Mutating a minibinder against a bacterial stress-response A/B barrel protein

The target was a bacterial stress-response A/B barrel domain-containing protein.

Target sequence: MTWTWQRPNLSGRIRFMNNTNQEDRKMIRHIFIGTFKEDISDEIKQKELADMKAMKDRIPGIVNQEVGFSTGWVGLQNQIVMTVDFQSKADFDAYMKHPYHAEYINQTGIDYFDTSSFVAAQFEY

Starting binder sequence: QIEVRSPEEAEAFAREQRPLFAFLARMMGLSPDATASDLAPYYSPEMLERMLQRRLEQWRERQRARAAQ

All structures and binding changes described here were computed predictions, not measurements.

The first mutant, Y42D/Y43T, was predicted to greatly underperform the starting design. In the binder's loop, Tyr42 had hydrogen-bonded to target Asp93 and rested against Met96 and Lys97, while binder Tyr43 had touched target Ala102 and hydrogen-bonded to Asn106. No reliable bound arrangement emerged, perhaps because the short replacements could not cover the same surface.

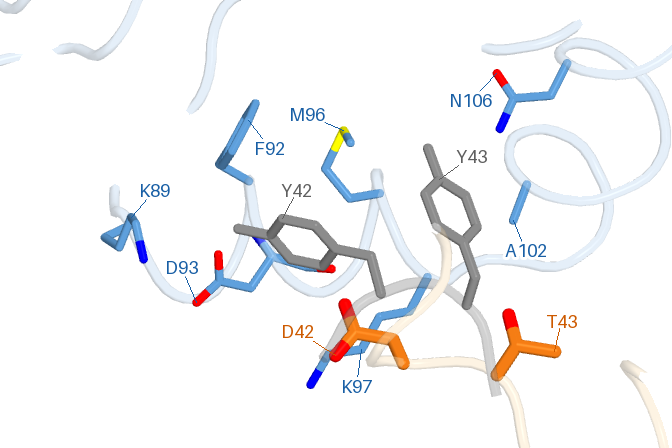
Y42D/Y43T overlaid on the earlier pose near target Asp93, Lys97 and Asn106, with old side chains gray, new ones orange and target residues blue. Throughout, dashed lines are the polar contacts of just the one model drawn; the text counts only contacts that most of the models share.

L20V, placed in the starting design, shifted predicted binding unfavorably. Leu20, in the binder's first helix, had leaned on target Ile110. Valine is also hydrophobic but one carbon shorter, and may have fitted less well in this background, though its placement was uncertain.

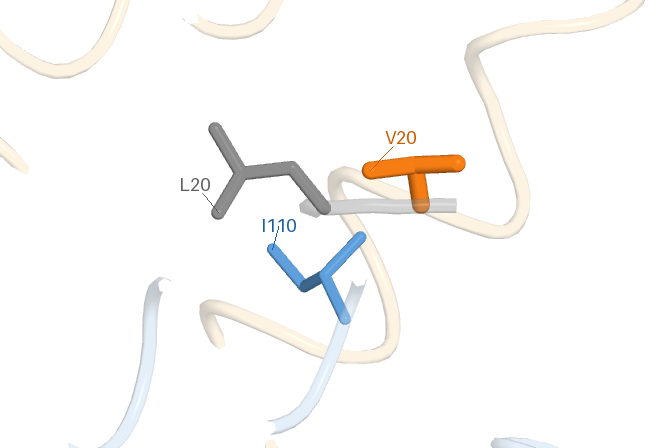
L20V beside target Ile110.

F23Y/R26E was expected to come out far behind the starting design. On the first helix, Phe23 had nestled among target Asn106, Ile110, Thr115 and Phe118, and binder Arg26 had hydrogen-bonded to the target's Phe118 backbone. The new contacts could not be established. Tyrosine may have buried a polar hydroxyl, and glutamate cannot donate hydrogen bonds as arginine does.

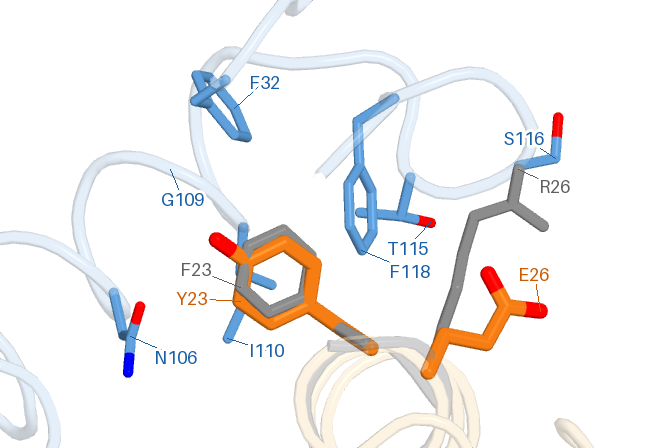
F23Y/R26E overlaid on the earlier pose near target Ile110, Thr115 and Phe118.

Y42E was a large predicted regression from the starting design. This mutant, which had no dependable placement, isolated one loop tyrosine. Glutamate removed the ring that had covered target Met96 and Lys97, and its negative charge could have been repelled by target Asp93.

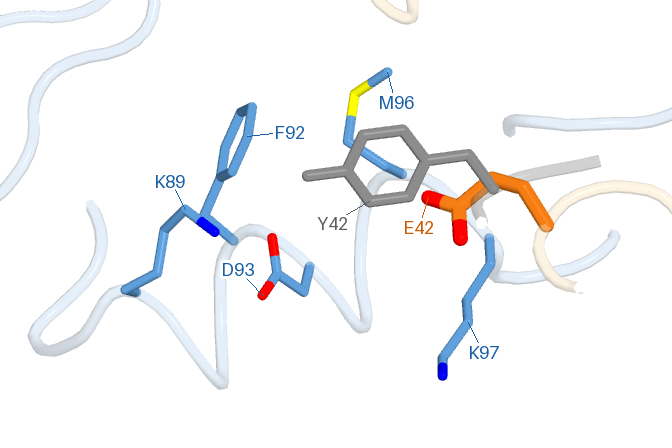
Y42E near target Asp93, Met96 and Lys97.

After L20V/M27L/R54F, the binder was predicted to bind far more tightly, and this mutant became the current lead. Val20 kept the contact with target Ile110. Further along the first helix, Met27 had touched target Phe118, whereas Leu27 reached both Phe118 and Met96. In the third helix, Phe54 only grazed target Gln107, as arginine had. Binder Phe23 also gained contact with target Gly109, and binder Arg26 gained packing and a backbone hydrogen bond with target Thr115.

Branched leucine plausibly suited the hydrophobic patch, but M27L was not tried alone. Since L20V had been unfavorable by itself, its effect was probably offset or altered by the accompanying mutations.

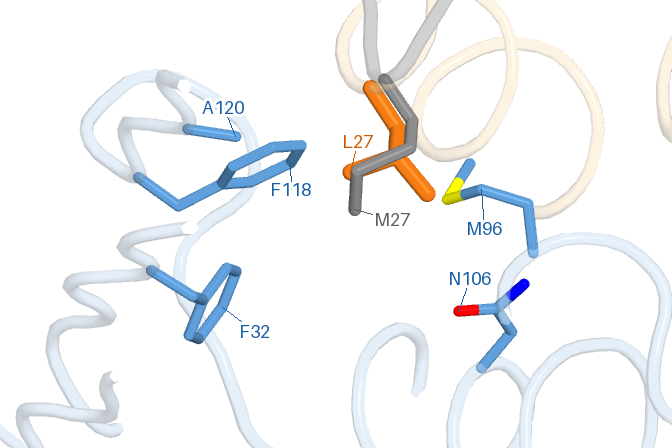
M27L near target Met96 and Phe118.

With P41Y/M47H, the binder was predicted to perform far below the current lead. Loop residue Pro41 had only brushed target Lys97, while Met47 in the third helix had lain against target Ala102 and Glu103. The mutant's position was unresolved. Losing proline may have loosened the loop, or the more polar, rigid histidine may have replaced methionine poorly.

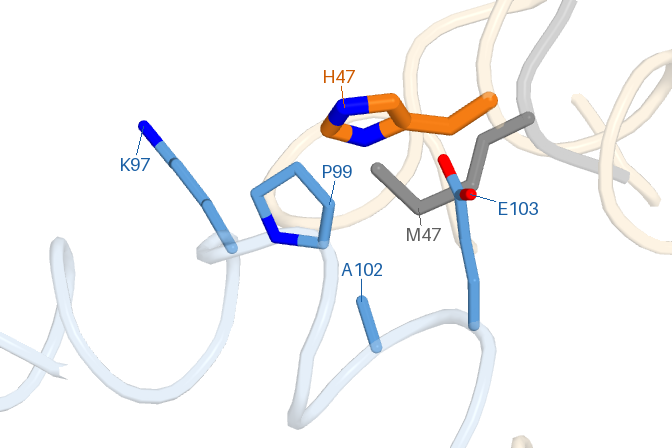
M47H near target Ala102 and Glu103.

Introducing L27W/Y43Q/R50M into the current lead moved predicted binding sharply downward. Three interactions were at stake: binder Leu27 with target Met96 and Phe118, binder Tyr43 with target Ala102 and Asn106, and the salt bridge from third-helix Arg50 to target Glu103. Without a trustworthy complex, crowding by tryptophan, loss of the tyrosine ring and loss of the charge all remained possible causes.

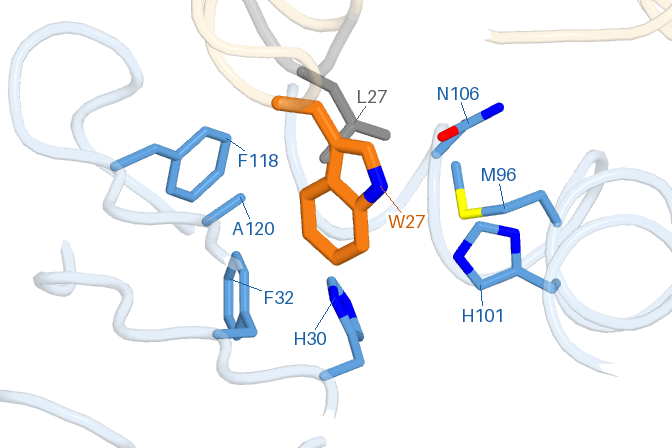
L27W near target Phe32, Met96 and Phe118.

L24F/Y42R/F54I was expected to fall far behind the current lead. Leu24 in the first helix had touched target Asn106, binder Tyr42 had engaged target Asp93, Met96 and Lys97, and binder Phe54 had made little contact. No clear binding mode appeared. Arginine could in principle pair with target Asp93, but that opportunity apparently did not compensate for the combined changes in shape.

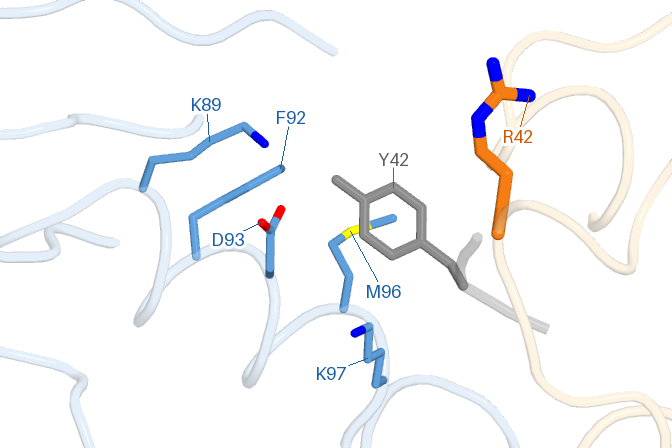
Y42R overlaid on the earlier pose near target Asp93, Met96 and Lys97.

F23Y/L27M/F54A amounted to a large computed regression from the current lead. It added a hydroxyl to the ring facing target Gly109, Ile110 and Phe118, restored the binder's original Met27, and trimmed a peripheral side chain. The resulting contacts were uncertain. Both mutants containing F23Y had fared badly, suggesting a preference for a nonpolar ring, though neither isolated it.

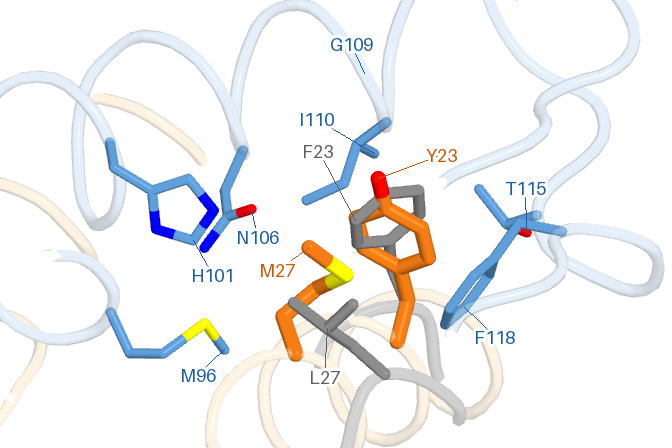
F23Y/L27M near target Met96, Ile110 and Phe118.

After R26N/M47H, the binder was predicted to bind much more loosely than the current lead. Its Arg26 had hydrogen-bonded to the backbone of target Thr115, Ser116 and Phe118, a stretch asparagine is probably too short to span. However, the mutant could not be placed reliably, and replacing binder Met47 beside target Ala102 and Glu103 may also have mattered.

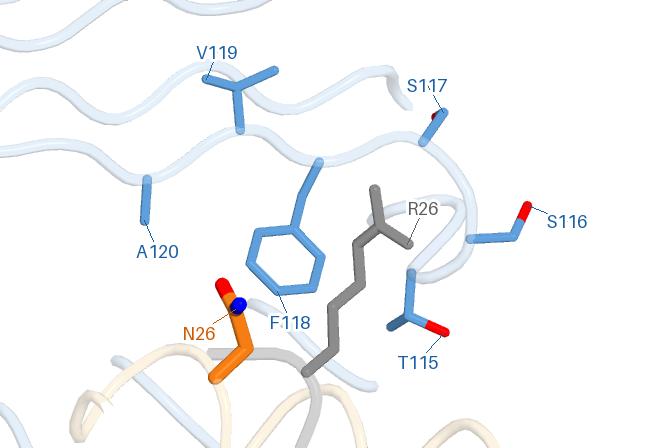
R26N beside target Thr115, Ser116 and Phe118.

With F21Y, the binder was predicted to outperform the current lead, and the mutation was carried forward. Neither phenylalanine nor tyrosine at this first-helix position made a consistent contact with the target, so the contacts did not explain the gain.

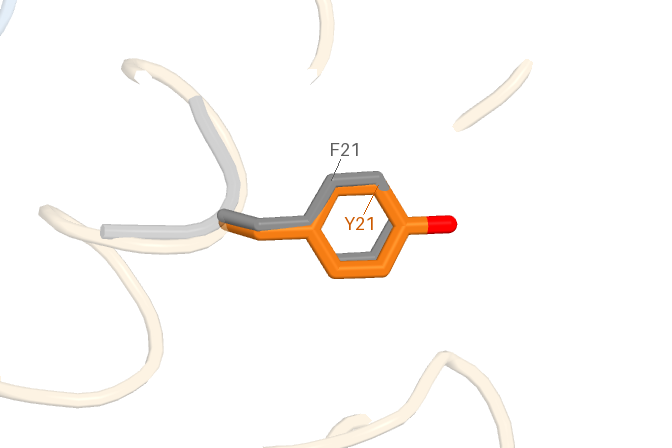
F21Y, with no target residue close enough to be drawn.

R50Y/M51S, placed in this new lead, shifted predicted binding very unfavorably. Binder Arg50 had paired with target Glu103, while its neighbor Met51 had rested on target Glu103 and Gln107 and hydrogen-bonded to the latter through its own backbone. No convincing complex formed in the prediction. Neutral tyrosine cannot keep a salt bridge, and serine probably offered too little packing surface.

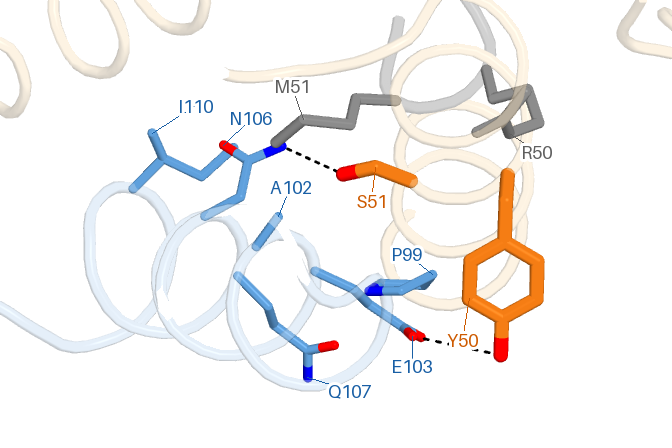
R50Y/M51S near target Glu103 and Gln107.

L24T/R26G/R55Y was expected to trail the current lead by a wide margin. Binder Leu24 had touched target Asn106, and binder Arg26 had gripped the target loop from Thr115 to Phe118. In the third helix, Arg55 had made a hydrogen bond to target Gln107 and a salt bridge to Asp111. The new arrangement was unclear, but removing both arginines likely cost polar interactions, and glycine and threonine may have weakened the helix.

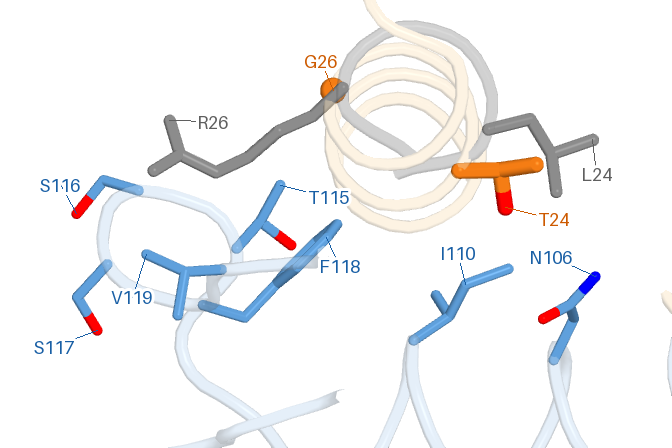
L24T/R26G overlaid on the earlier pose near target Asn106, Thr115 and Phe118.

Y42E, now made in the current lead, was again a large predicted regression. Tyr42 had still engaged target Asp93, Met96 and Lys97, and glutamate again left the binder without a definite placement. The gains elsewhere had apparently not made this loop position any more tolerant of an acid.

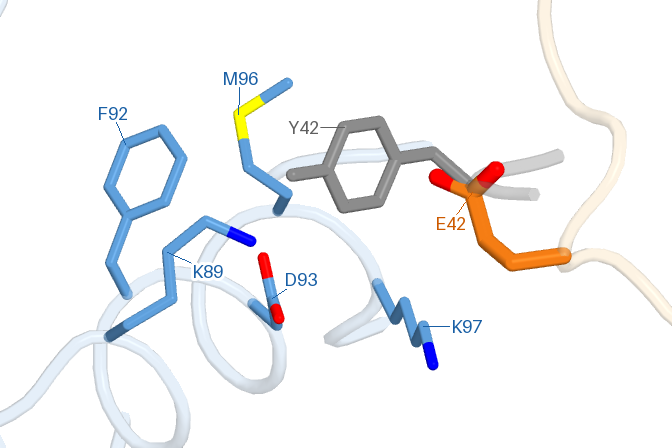
Y42E overlaid on the earlier pose near target Asp93, Met96 and Lys97.

After F23V/R55S, modelled binding was far weaker than in the current lead. Valine probably could not fill the space binder Phe23 had occupied among target Asn106, Gly109, Ile110, Thr115 and Phe118, and serine could not keep the salt bridge to target Asp111. The mutant's contacts were unresolved, and the two effects could not be separated.

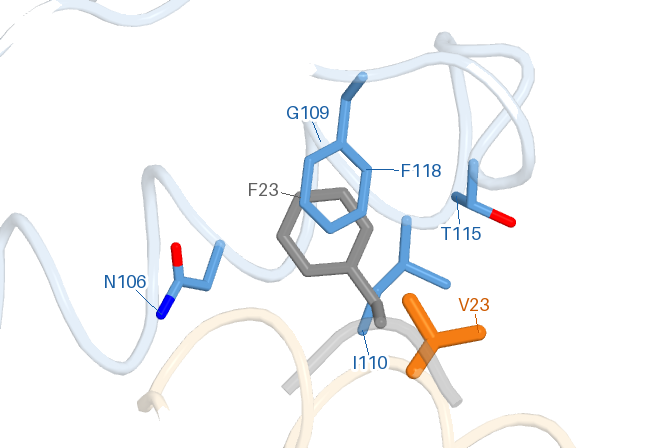
F23V near target Ile110, Thr115 and Phe118.

With P19R/F54Y, the binder was predicted to outperform the current lead, and both mutations were kept. In the first helix, Arg19 only skimmed target Ile110, as proline had. Binder Tyr54 settled against target Gln107, which phenylalanine had scarcely reached, and binder Arg55 gained contact with target Ile110. The added packing may have helped, as may removing a proline from a helix.

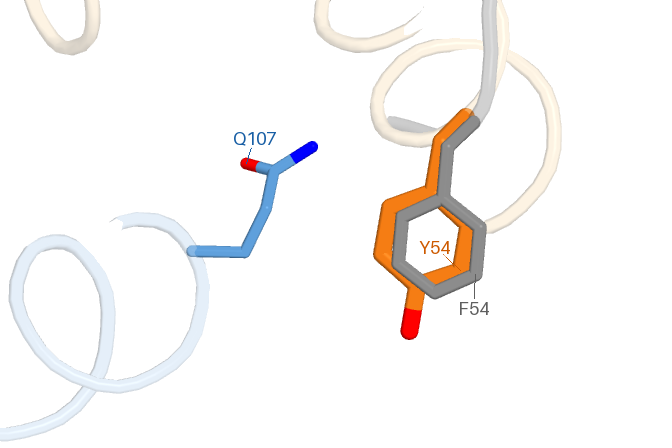
F54Y beside target Gln107.

This mutant was the best design overall. It carried P19R/L20V/F21Y/M27L/R54Y relative to the start, had a confidently modelled interface and was predicted to bind far better.

Final binder sequence: QIEVRSPEEAEAFAREQRRVYAFLARLMGLSPDATASDLAPYYSPEMLERMLQYRLEQWRERQRARAAQ

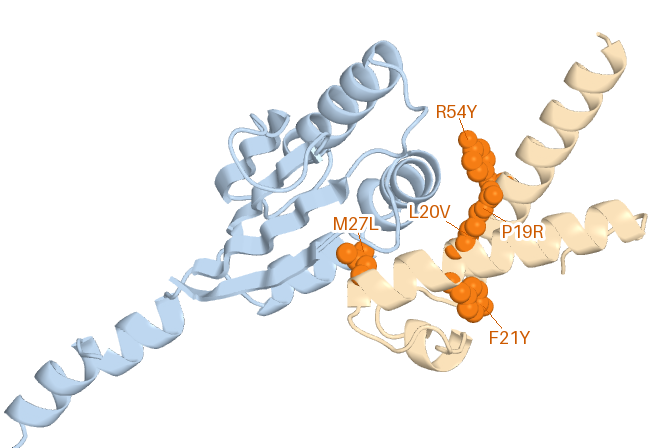
The final complex, with the target pale blue, the binder pale orange and side chains that differ from the start as orange spheres.

The predictions favored a binder that engaged the target in three regions. Its first helix supplied hydrophobic Val20, Phe23, Leu24 and Leu27 to the surface around target Met96, Asn106, Ile110 and Phe118, along with a long hydrogen-bond donor, Arg26, for the target's loop backbone. Its own loop supplied aromatic Tyr42 to target Asp93, Met96 and Lys97, and Tyr43 to target Ala102. Its third helix laid Met47, Met51 and Tyr54 along target Ala102, Glu103 and Gln107, while its positive Arg50 and Arg55 paired with target Glu103 and Asp111. Binder Tyr21 was also favored, despite lacking a steady contact.

The clearest thing to avoid was an acidic residue at binder position 42. The predictions also disfavored replacing binder Phe23, Tyr43, Met47 or Met51, or removing the arginines at 26, 50 and 55, although that evidence came only from combined mutations.